A phenylalanine in a loop rich in glycine and proline is the landmark of this site on bacterial cytochrome c-552, a heme-containing electron carrier. The site also takes in a helical stretch and a second loop bearing a valine and two prolines.

Target sequence: MRRLLPFIFLAGLFALGQSPGAKLYSANCQSCHQATGQGIPGAFPPLTHLDKVVQAKGGREYLIRVVLYGLQGPLTVEGKTYNGVMPPFRQLKDEEVANLLNHVLATFAKSKAKPITAQEVKAQRAKPLSPQEVLKSRPPVK

The binder was a nanobody (VHH), which started as: QVQLQESGGGLVQAGGSLRLSCAASGNISSVKWYGWYRQAPGKEREFVAAIFRGGYTNYADSVKGRFTISRDNAKNTVYLQMNSLKPEDTAVYYCASSDLRYWGQGTQVTVSS

Co-folded model of the target and the binder:
């Protein structure tokens, strides 16, 4: 009796069963922020701190703006300084941005915040910002 | 799979300039960004610069304003123009693809005081 075939089957199911948010993350974000949102030291920050960001006043809007318009300038995340550019992804639909952010928040940041809605994304799409202006809008969360 | 080959390193006096090249080949249509990293003896490899498919660039704070990353899409080549070089820029410089799985063999840059 060889019961190890179910284990190989589980690996295949993982590849086939990705949510829309997980697929969007893999396609758009994973090359920089990596498979588990851990980032690359000195280059791309981890995404594990984002529960504190999304819970802060203005934090939901900030995260939406980061995806839509990018981010540029000095940022401290978990004691490490990052001073670079995240490119914009405004070609993503409102629902796609919401799905992507909700995946990141639930999976990497372990957040219990209410899901980001497509309507919230639509509201921020009406208010374009430069990547530097997006950084200035970051809530003070350390 | 992606193949990367660096060139253009050498010895230069402080205040001088060098231009590094990174020729890319293989399945490059899937690459989201190219980057330069550097490693001085006894130190960890550190990020220097990245260029994204859409033309955006990213620089380490220590090189911003002195180094420029660029890309020639027709030649599939990424460049690092290094100006106002300092002795602390001395390192082996590596070209890397977006998932950091593919690296060149490196090119030595030595900046004398």
């Amino acid at each position: 009796m060889r019961r190890l075939l179910p284990f190989i089957f589980l690996a295949g199911l993982f590849a086939l069963g990705q949510s829309p948010g997980a697929k969007l993350y893999s396609a758009n974000c994973q090359s920089c922020h990596q498979a588990t949102g851990q980032g690359i030291p000195g280059a791309f920050p981890p995404l594990t701190h984002l529960d504190k960001v999304v819970q802060a006043k203005g934090g939901r809007e900030y995260l939406i703006r980061v995806v839509l318009y990018g981010l540029q300038g000095p940022l401290t995340v978990e004691g490490k300084t990052y001073n670079g550019v995240m490119p914009p992804f405004r070609q993503l639909k409102d629902e796609e941005v919401a799905n992507l952010l909700n995946h990141v928040l639930a999976t990497f940041a372990k957040s219990k915040a209410k899901p980001i809605t497509a309507q919230e994304v639509k509201a921020q799409r009406a208010k374009p910002l430069s990547p530097q202006e997006v950084l200035k809008s970051r809530p003070p969360v350390k | 799979q992606v193949q990367l080959q660096e060139s253009g390193g050498g010895l230069v006096q402080a205040g001088g300039s060098l231009r590094l090249s990174c020729a890319a080949s293989g399945n490059i249509s899937s690459v989201k960004w190219y980057g330069w990293y550097r490693q001085a003896p006894g130190k960890e490899r550190e990020f220097v610069a990245a260029i994204f498919r859409g033309g955006y660039t990213n620089y380490a704070d220590s090189v911003k304003g002195r180094f420029t990353i660029s890309r020639d899409n027709a030649k599939n080549t990424v460049y690092l123009q290094m100006n106002s070089l300092k002795p602390e820029d001395t390192a082996v410089y590596y070209c890397a693809s977006s998932d950091l799985r593919y690296w060149g063999q490196g090119t030595q840059v030595t900046v004398s005081s």

Residues are numbered sequentially along each chain, not by an antibody scheme. All structures and outcomes described here are predictions from a structural model, plausible but not verified by experiment. Each variant was made from, and compared with, the best design up to that point, called the parent sequence.

## Variant 1: W33F

The CDR1 replacement W33F was predicted to be harmless, but brought no gain. The binder's Trp33 had rested against target Cys32, Ile40 and Phe44. The smaller phenylalanine ring kept Cys32 and Phe44 and exchanged Ile40 for Ser31, apparently an even trade. The starting design remained the parent sequence.

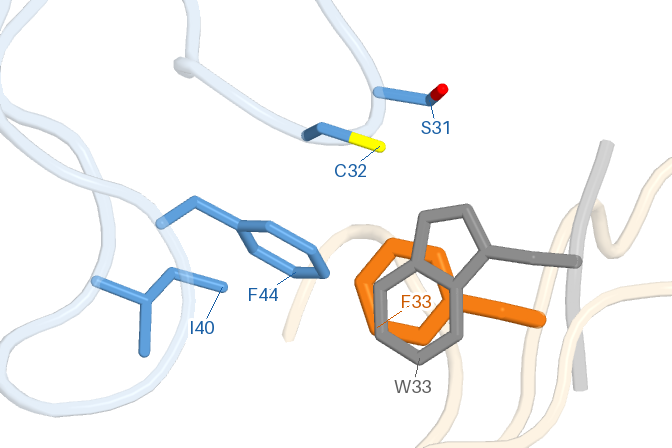
W33F, with the old side chain in gray, the new one in orange, and target Ser31, Cys32, Ile40 and Phe44 in blue. Only one of the repeated predictions is pictured each time, with dashes for its possible hydrogen bonds; the text goes by what most predictions agree on, which may be fewer bonds.

## Variant 2: S98N

With S98N in CDR3, computed binding stayed about level. The binder's Ser98 had only grazed target Ser31 and Gln34, whereas the longer asparagine settled against Ser31. Its amide found no hydrogen bond to the target, which may be why the closer contact added little. Ser98 was retained.

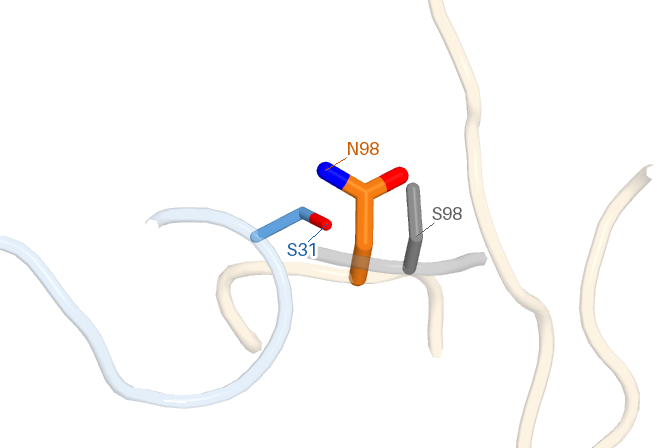
S98N beside target Ser31.

## Variant 3: K32W

K32W, in CDR1, was predicted to weaken binding. The binder's Lys32 had lain against target Ser31 and hydrogen-bonded to the backbone of Ala27. Tryptophan could not be placed reliably; its rigid double ring may have been too bulky for a spot occupied by a flexible chain. The replacement was dropped.

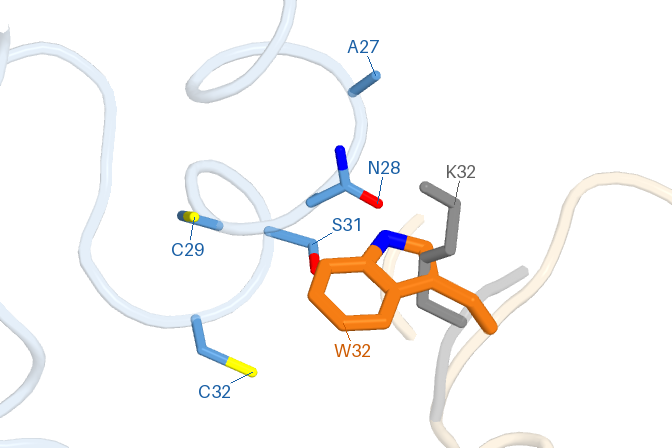
K32W laid onto the parent's pose, near target Ala27, Asn28, Ser31 and Cys32.

## Variant 4: F52K

Computed binding went down with F52K in CDR2, and the parent sequence stood. The binder's Phe52 had touched a nonpolar group of target residues: Cys32, Phe44 and Pro87. The variant gave no dependable pose, but a likely difficulty was the cost of burying a charged amine among those side chains.

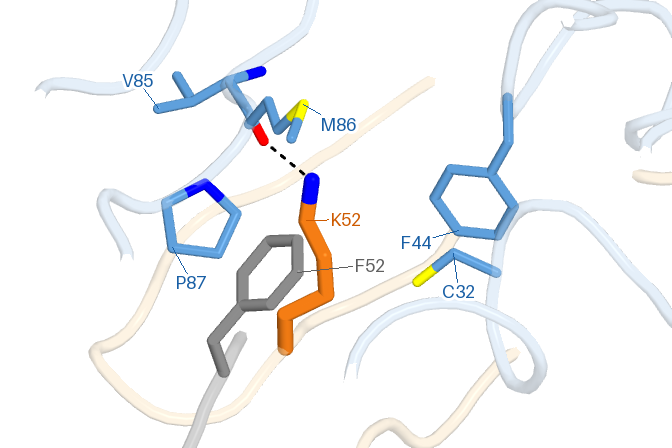
F52K with target Cys32, Phe44, Val85, Met86 and Pro87.

## Variant 5: N58G and L100F

The variant combining N58G in CDR2 with L100F in CDR3 was inferior by the score and was set aside. In the parent, binder Asn58 lay along target Gly84 and Val85 and hydrogen-bonded to the Val85 backbone, while binder Leu100 touched target Ile40. Glycine has no side chain to offer, and phenylalanine needs more room than leucine. The new arrangement was uncertain, and either change could have been responsible.

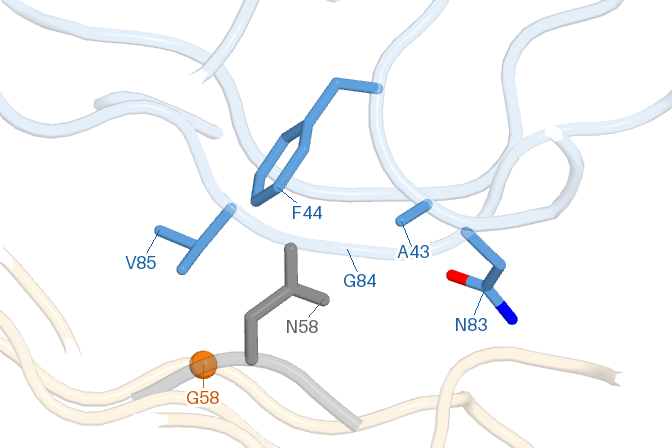
N58G near target Ala43, Phe44, Asn83, Gly84 and Val85.

## Variant 6: K32Y and Y56G

Together, K32Y in CDR1 and Y56G in CDR2 were predicted to be very harmful. The pair removed both the lysine that bonded to target Ala27 and the ring that covered target Pro87 and Pro88. Aromatic rings pack well against proline, and glycine may also have loosened CDR2. No reliable pose emerged, however, and the two effects could not be separated. Neither replacement was kept.

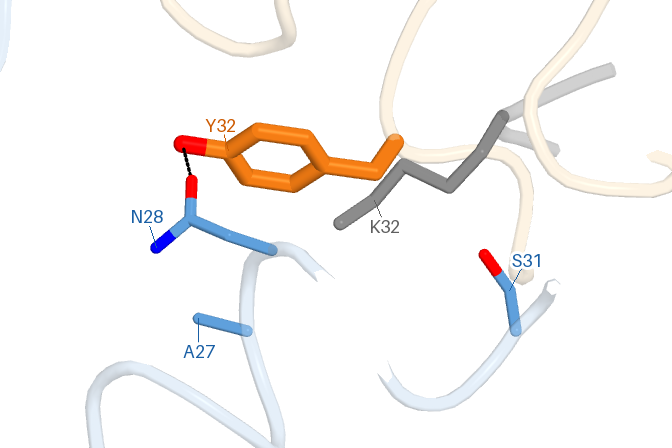
K32Y beside target Ala27, Asn28 and Ser31.

## Variant 7: F52L

F52L in CDR2 was predicted to strengthen binding, and this variant became the parent sequence. Where phenylalanine had reached target Cys32, Phe44 and Pro87, leucine touched only Phe44. Elsewhere, binder Asn58 now hydrogen-bonded to the backbone of target Ala43, binder Asp61 lost its hydrogen bond to target Asn83, and binder Leu100 left target Ile40.

These contacts alone do not explain the gain. Possibly a smaller side chain that was still nonpolar let the nanobody sit more comfortably against the Phe44 loop.

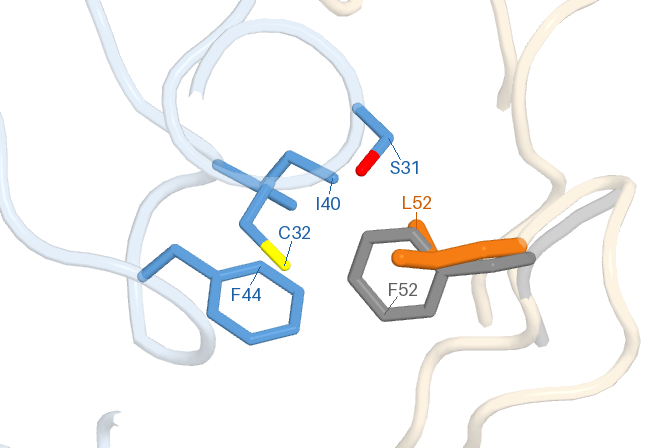
F52L, with the old binder laid onto the new pose, among target Ser31, Cys32, Ile40 and Phe44.

## Variant 8: A50M

The CDR2 variant A50M was expected to be a weaker binder than the new parent. Binder Ala50 had made no lasting contact, while methionine reached target Phe44. Binder Leu100 also regained target Ile40, but Asn58 lost its hydrogen bond to the target's Ala43 backbone. The extra bulk may have shifted the interface at a cost greater than the added packing repaid, and alanine stayed.

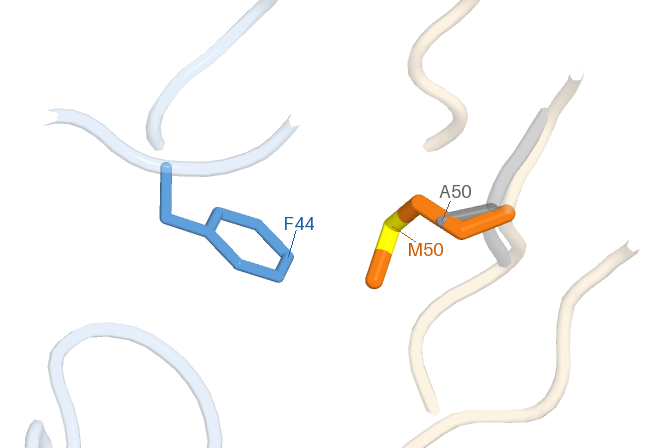
A50M next to target Phe44, with the old binder laid onto the new pose.

## Variant 9: K32I and L52Y

Computed binding fell steeply when K32I in CDR1 was paired with L52Y in CDR2, and both were discarded. In this parent, binder Lys32 had no stable partner, whereas Leu52 rested on target Phe44. Tyrosine would bring more bulk and a hydroxyl to that nonpolar contact. The variant could not be positioned with confidence, though, and isoleucine may have contributed too.

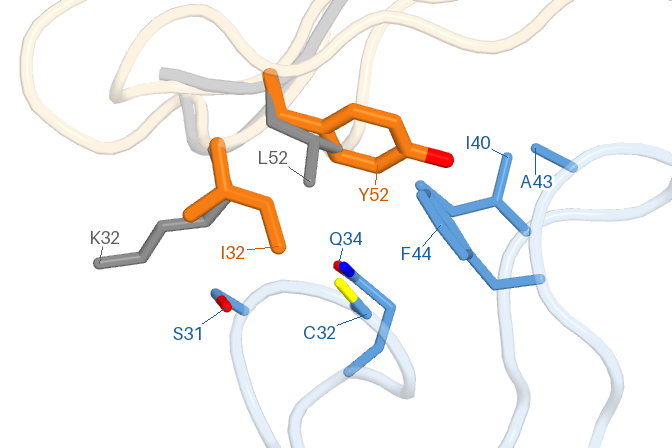
L52Y and K32I laid onto the parent's pose, with target residues including Ser31, Cys32, Ile40 and Phe44.

## Variant 10: L52Q and Y56E

Two CDR2 replacements, L52Q and Y56E, gave a variant that was far inferior by the score. A polar amide replaced the leucine on target Phe44, and a carboxylate replaced a ring that had brushed target Val85. Both groups are costly to strip of water beside nonpolar residues, so either may have hurt. No trustworthy pose was obtained, and the parent sequence was unchanged.

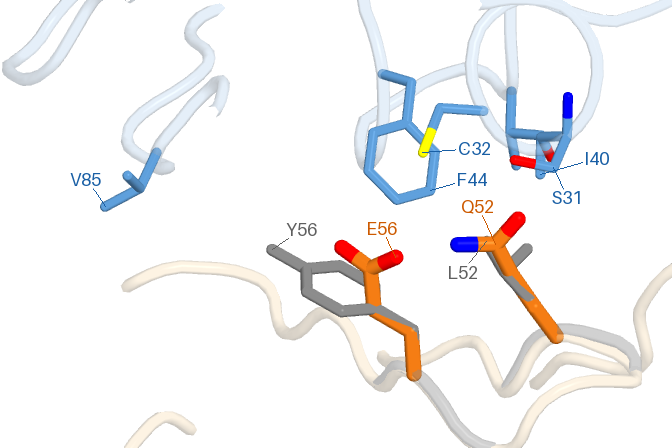
L52Q and Y56E laid onto the parent's pose, near target Cys32, Ile40, Phe44 and Val85.

## Variant 11: L100A

On its own, L100A in CDR3 was predicted to weaken binding greatly. Binder Leu100 had no persistent target contact in this parent, and the variant had no settled pose, so contacts do not account for the loss. Leucine may have supported the shape of CDR3. It was kept.

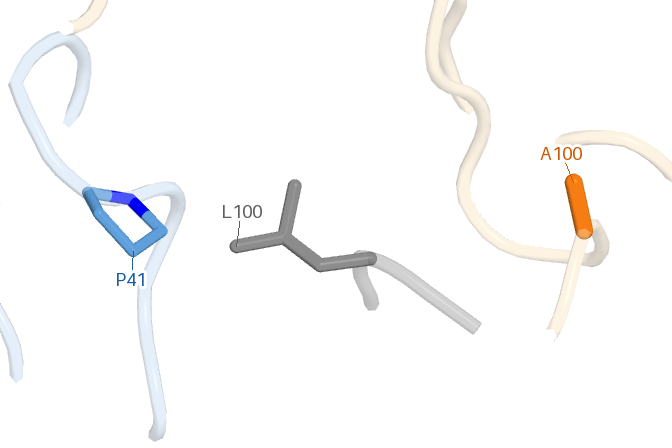
L100A laid onto the parent's pose, with target Pro41.

## Variant 12: N58P

The CDR2 replacement N58P was predicted to be severely harmful and was not adopted. Binder Asn58 had hydrogen-bonded to the backbone of target Ala43. Proline cannot donate a hydrogen bond and also restricts its own backbone. Either property could explain the result, although the variant's placement was too uncertain to tell.

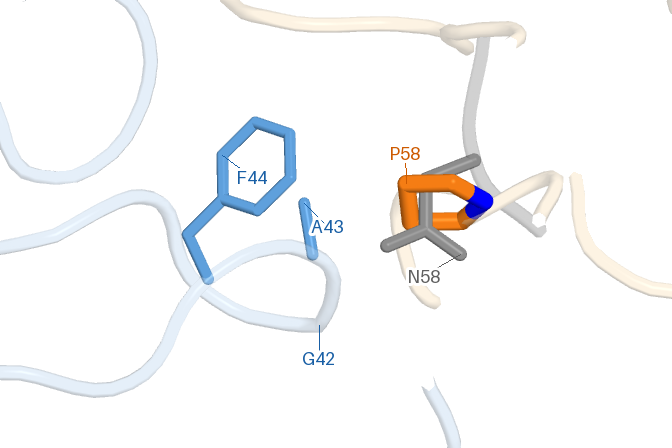
N58P beside target Gly42, Ala43 and Phe44.

## Variant 13: N58F and L100I

With N58F in CDR2 and L100I in CDR3, the nanobody was expected to be a much weaker binder. Phenylalanine could not reproduce the asparagine's hydrogen bond to target Ala43. Isoleucine moved the branch point at a position that had already been sensitive despite lacking a steady contact. No clear pose was found, neither change could be singled out, and the parent sequence carried on.

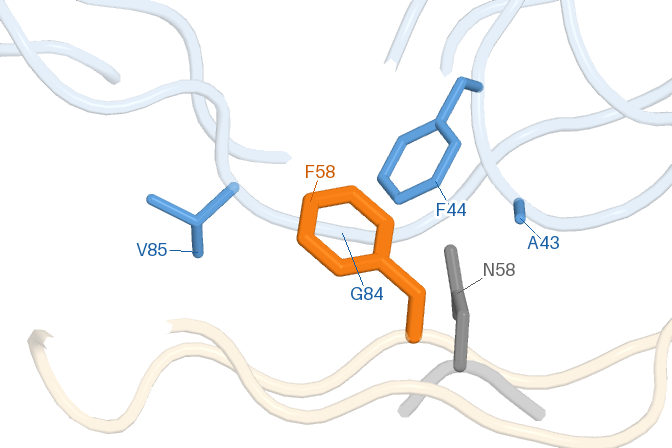
N58F with target Ala43, Phe44, Gly84 and Val85.

## Variant 14: L52T

L52T in CDR2 sent computed binding sharply down. Threonine is shorter and more polar than leucine, so it probably covered target Phe44 poorly, though its placement was unresolved. Taken with the earlier lysine, this suggested that binder position 52 needed a nonpolar side chain with enough reach. Leu52 remained.

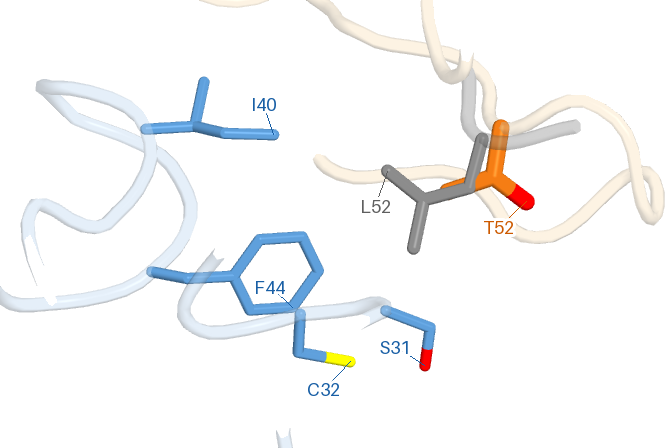
L52T laid onto the parent's pose, among target Ser31, Cys32, Ile40 and Phe44.

## Variant 15: K32Y

Made alone, the CDR1 replacement K32Y was predicted to be harmless. Tyrosine leaned on target Ser31, where this parent's lysine had no steady contact, but it offered no clear advantage and was not carried forward. This hinted that Y56G had driven the loss in variant 6, although that variant came from a different parent, in which Lys32 still bonded to the target.

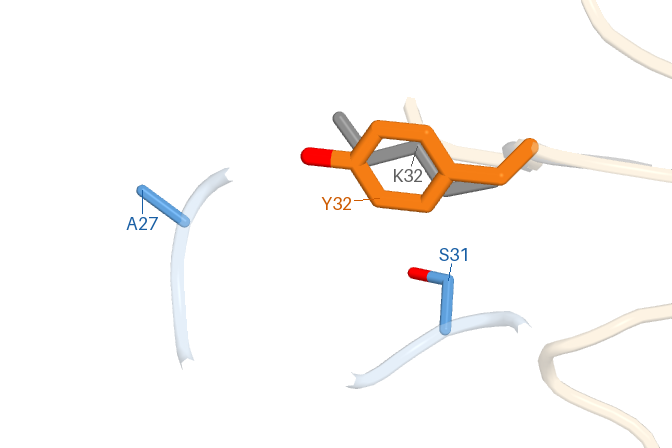
K32Y near target Ala27 and Ser31, with the old binder laid onto the new pose.

## Variant 16: W33E and Y56W

Computed binding went up greatly with W33E in CDR1 and Y56W in CDR2, and both entered the parent sequence. Binder Trp33 had rested on target Ile40; glutamate instead hydrogen-bonded to target Ser31, whose hydroxyl is a natural partner for a carboxylate. Binder Tyr56 had only skimmed target Val85, while tryptophan spread across Val85, Pro87 and Pro88.

Hydrogen bonds also appeared elsewhere. Binder Arg53 reached the backbone of target Ala27, the backbone of binder Ser98 bonded to target Gln34, and binder Asp99 paired backbone to backbone with target Ser31. The nanobody seemed to have settled against the helical stretch, but this variant alone could not show which replacement was responsible.

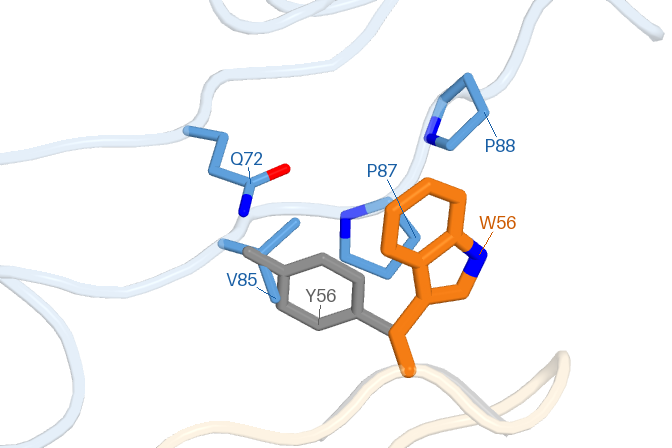
Y56W near target Gln72, Val85, Pro87 and Pro88, with the old binder laid onto the new pose.

## Variant 17: W56Y

Restoring the CDR2 tyrosine with W56Y left the design about equal by the score. Tyrosine covered target Val85, Pro87 and Pro88 as tryptophan had, so either ring appeared to suit that surface. Because the previous gain survived without Trp56, most of it probably came from W33E, whether through the new hydrogen bond or the removal of a bulky ring. The parent sequence kept Trp56.

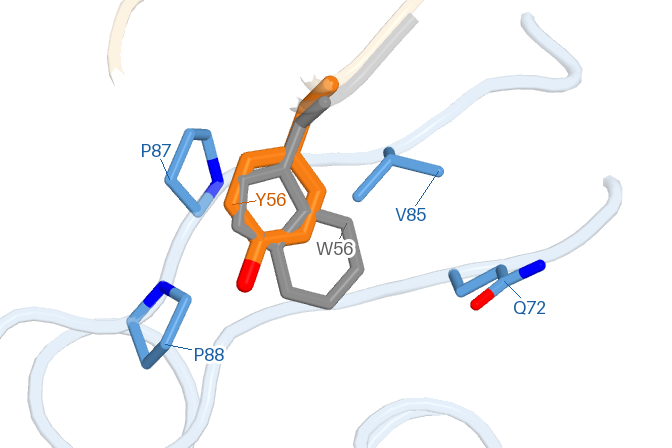
W56Y with target Gln72, Val85, Pro87 and Pro88.

## Variant 18: N58P

N58P in CDR2, now made in the parent carrying Glu33 and Trp56, was predicted to weaken binding drastically and was rejected. Here binder Asn58 lay against target Gly84 and Val85 and hydrogen-bonded to the Val85 backbone. Proline again yielded no reliable pose. The asparagine had a different partner than in variant 12, yet in both settings its hydrogen bonding or backbone shape seemed to matter.

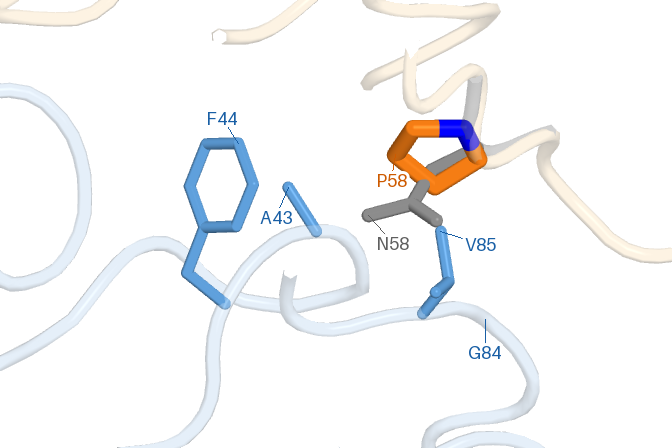
N58P laid onto the parent's pose, beside target Ala43, Phe44, Gly84 and Val85.

## The final design and what the target favors

The best design overall was variant 16, which carried W33E, F52L and Y56W. It was expected to be a much stronger binder than the starting nanobody, and its interface was predicted with moderate confidence.

Final sequence: QVQLQESGGGLVQAGGSLRLSCAASGNISSVKEYGWYRQAPGKEREFVAAILRGGWTNYADSVKGRFTISRDNAKNTVYLQMNSLKPEDTAVYYCASSDLRYWGQGTQVTVSS

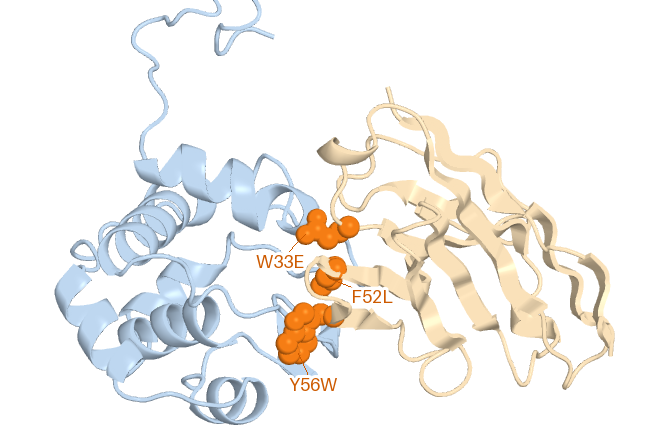
The whole final complex, with the target in pale blue, the binder in pale orange, and the side chains changed by W33E, F52L and Y56W as orange spheres.

The predictions favored a binder whose CDR2 covered the target's nonpolar loops. Leucine was the best residue tried at binder position 52, against target Phe44 and Pro87. Position 56 suited an aromatic ring, either tyrosine or tryptophan, over target Val85, Pro87 and Pro88, and position 58 suited an asparagine bonded to the target backbone. Binder Phe47 on target Gly42 and Ala43, and binder Leu100 on target Ile40, completed the packing.

Along the helical stretch, the predictions favored polar partners, above all glutamate at binder position 33 facing target Ser31, with further hydrogen bonds from binder Arg53 and the backbones of Ser98 and Asp99. Elsewhere, framework Lys64 bonded to the backbone of target Asn83, though that position was never varied.

The binder changes to avoid, by these predictions, were lysine or threonine at position 52, proline at 58, alanine at 100, methionine at 50 and tryptophan at 32. Losing the ring at position 56 also looked risky, although that was only tried alongside other replacements.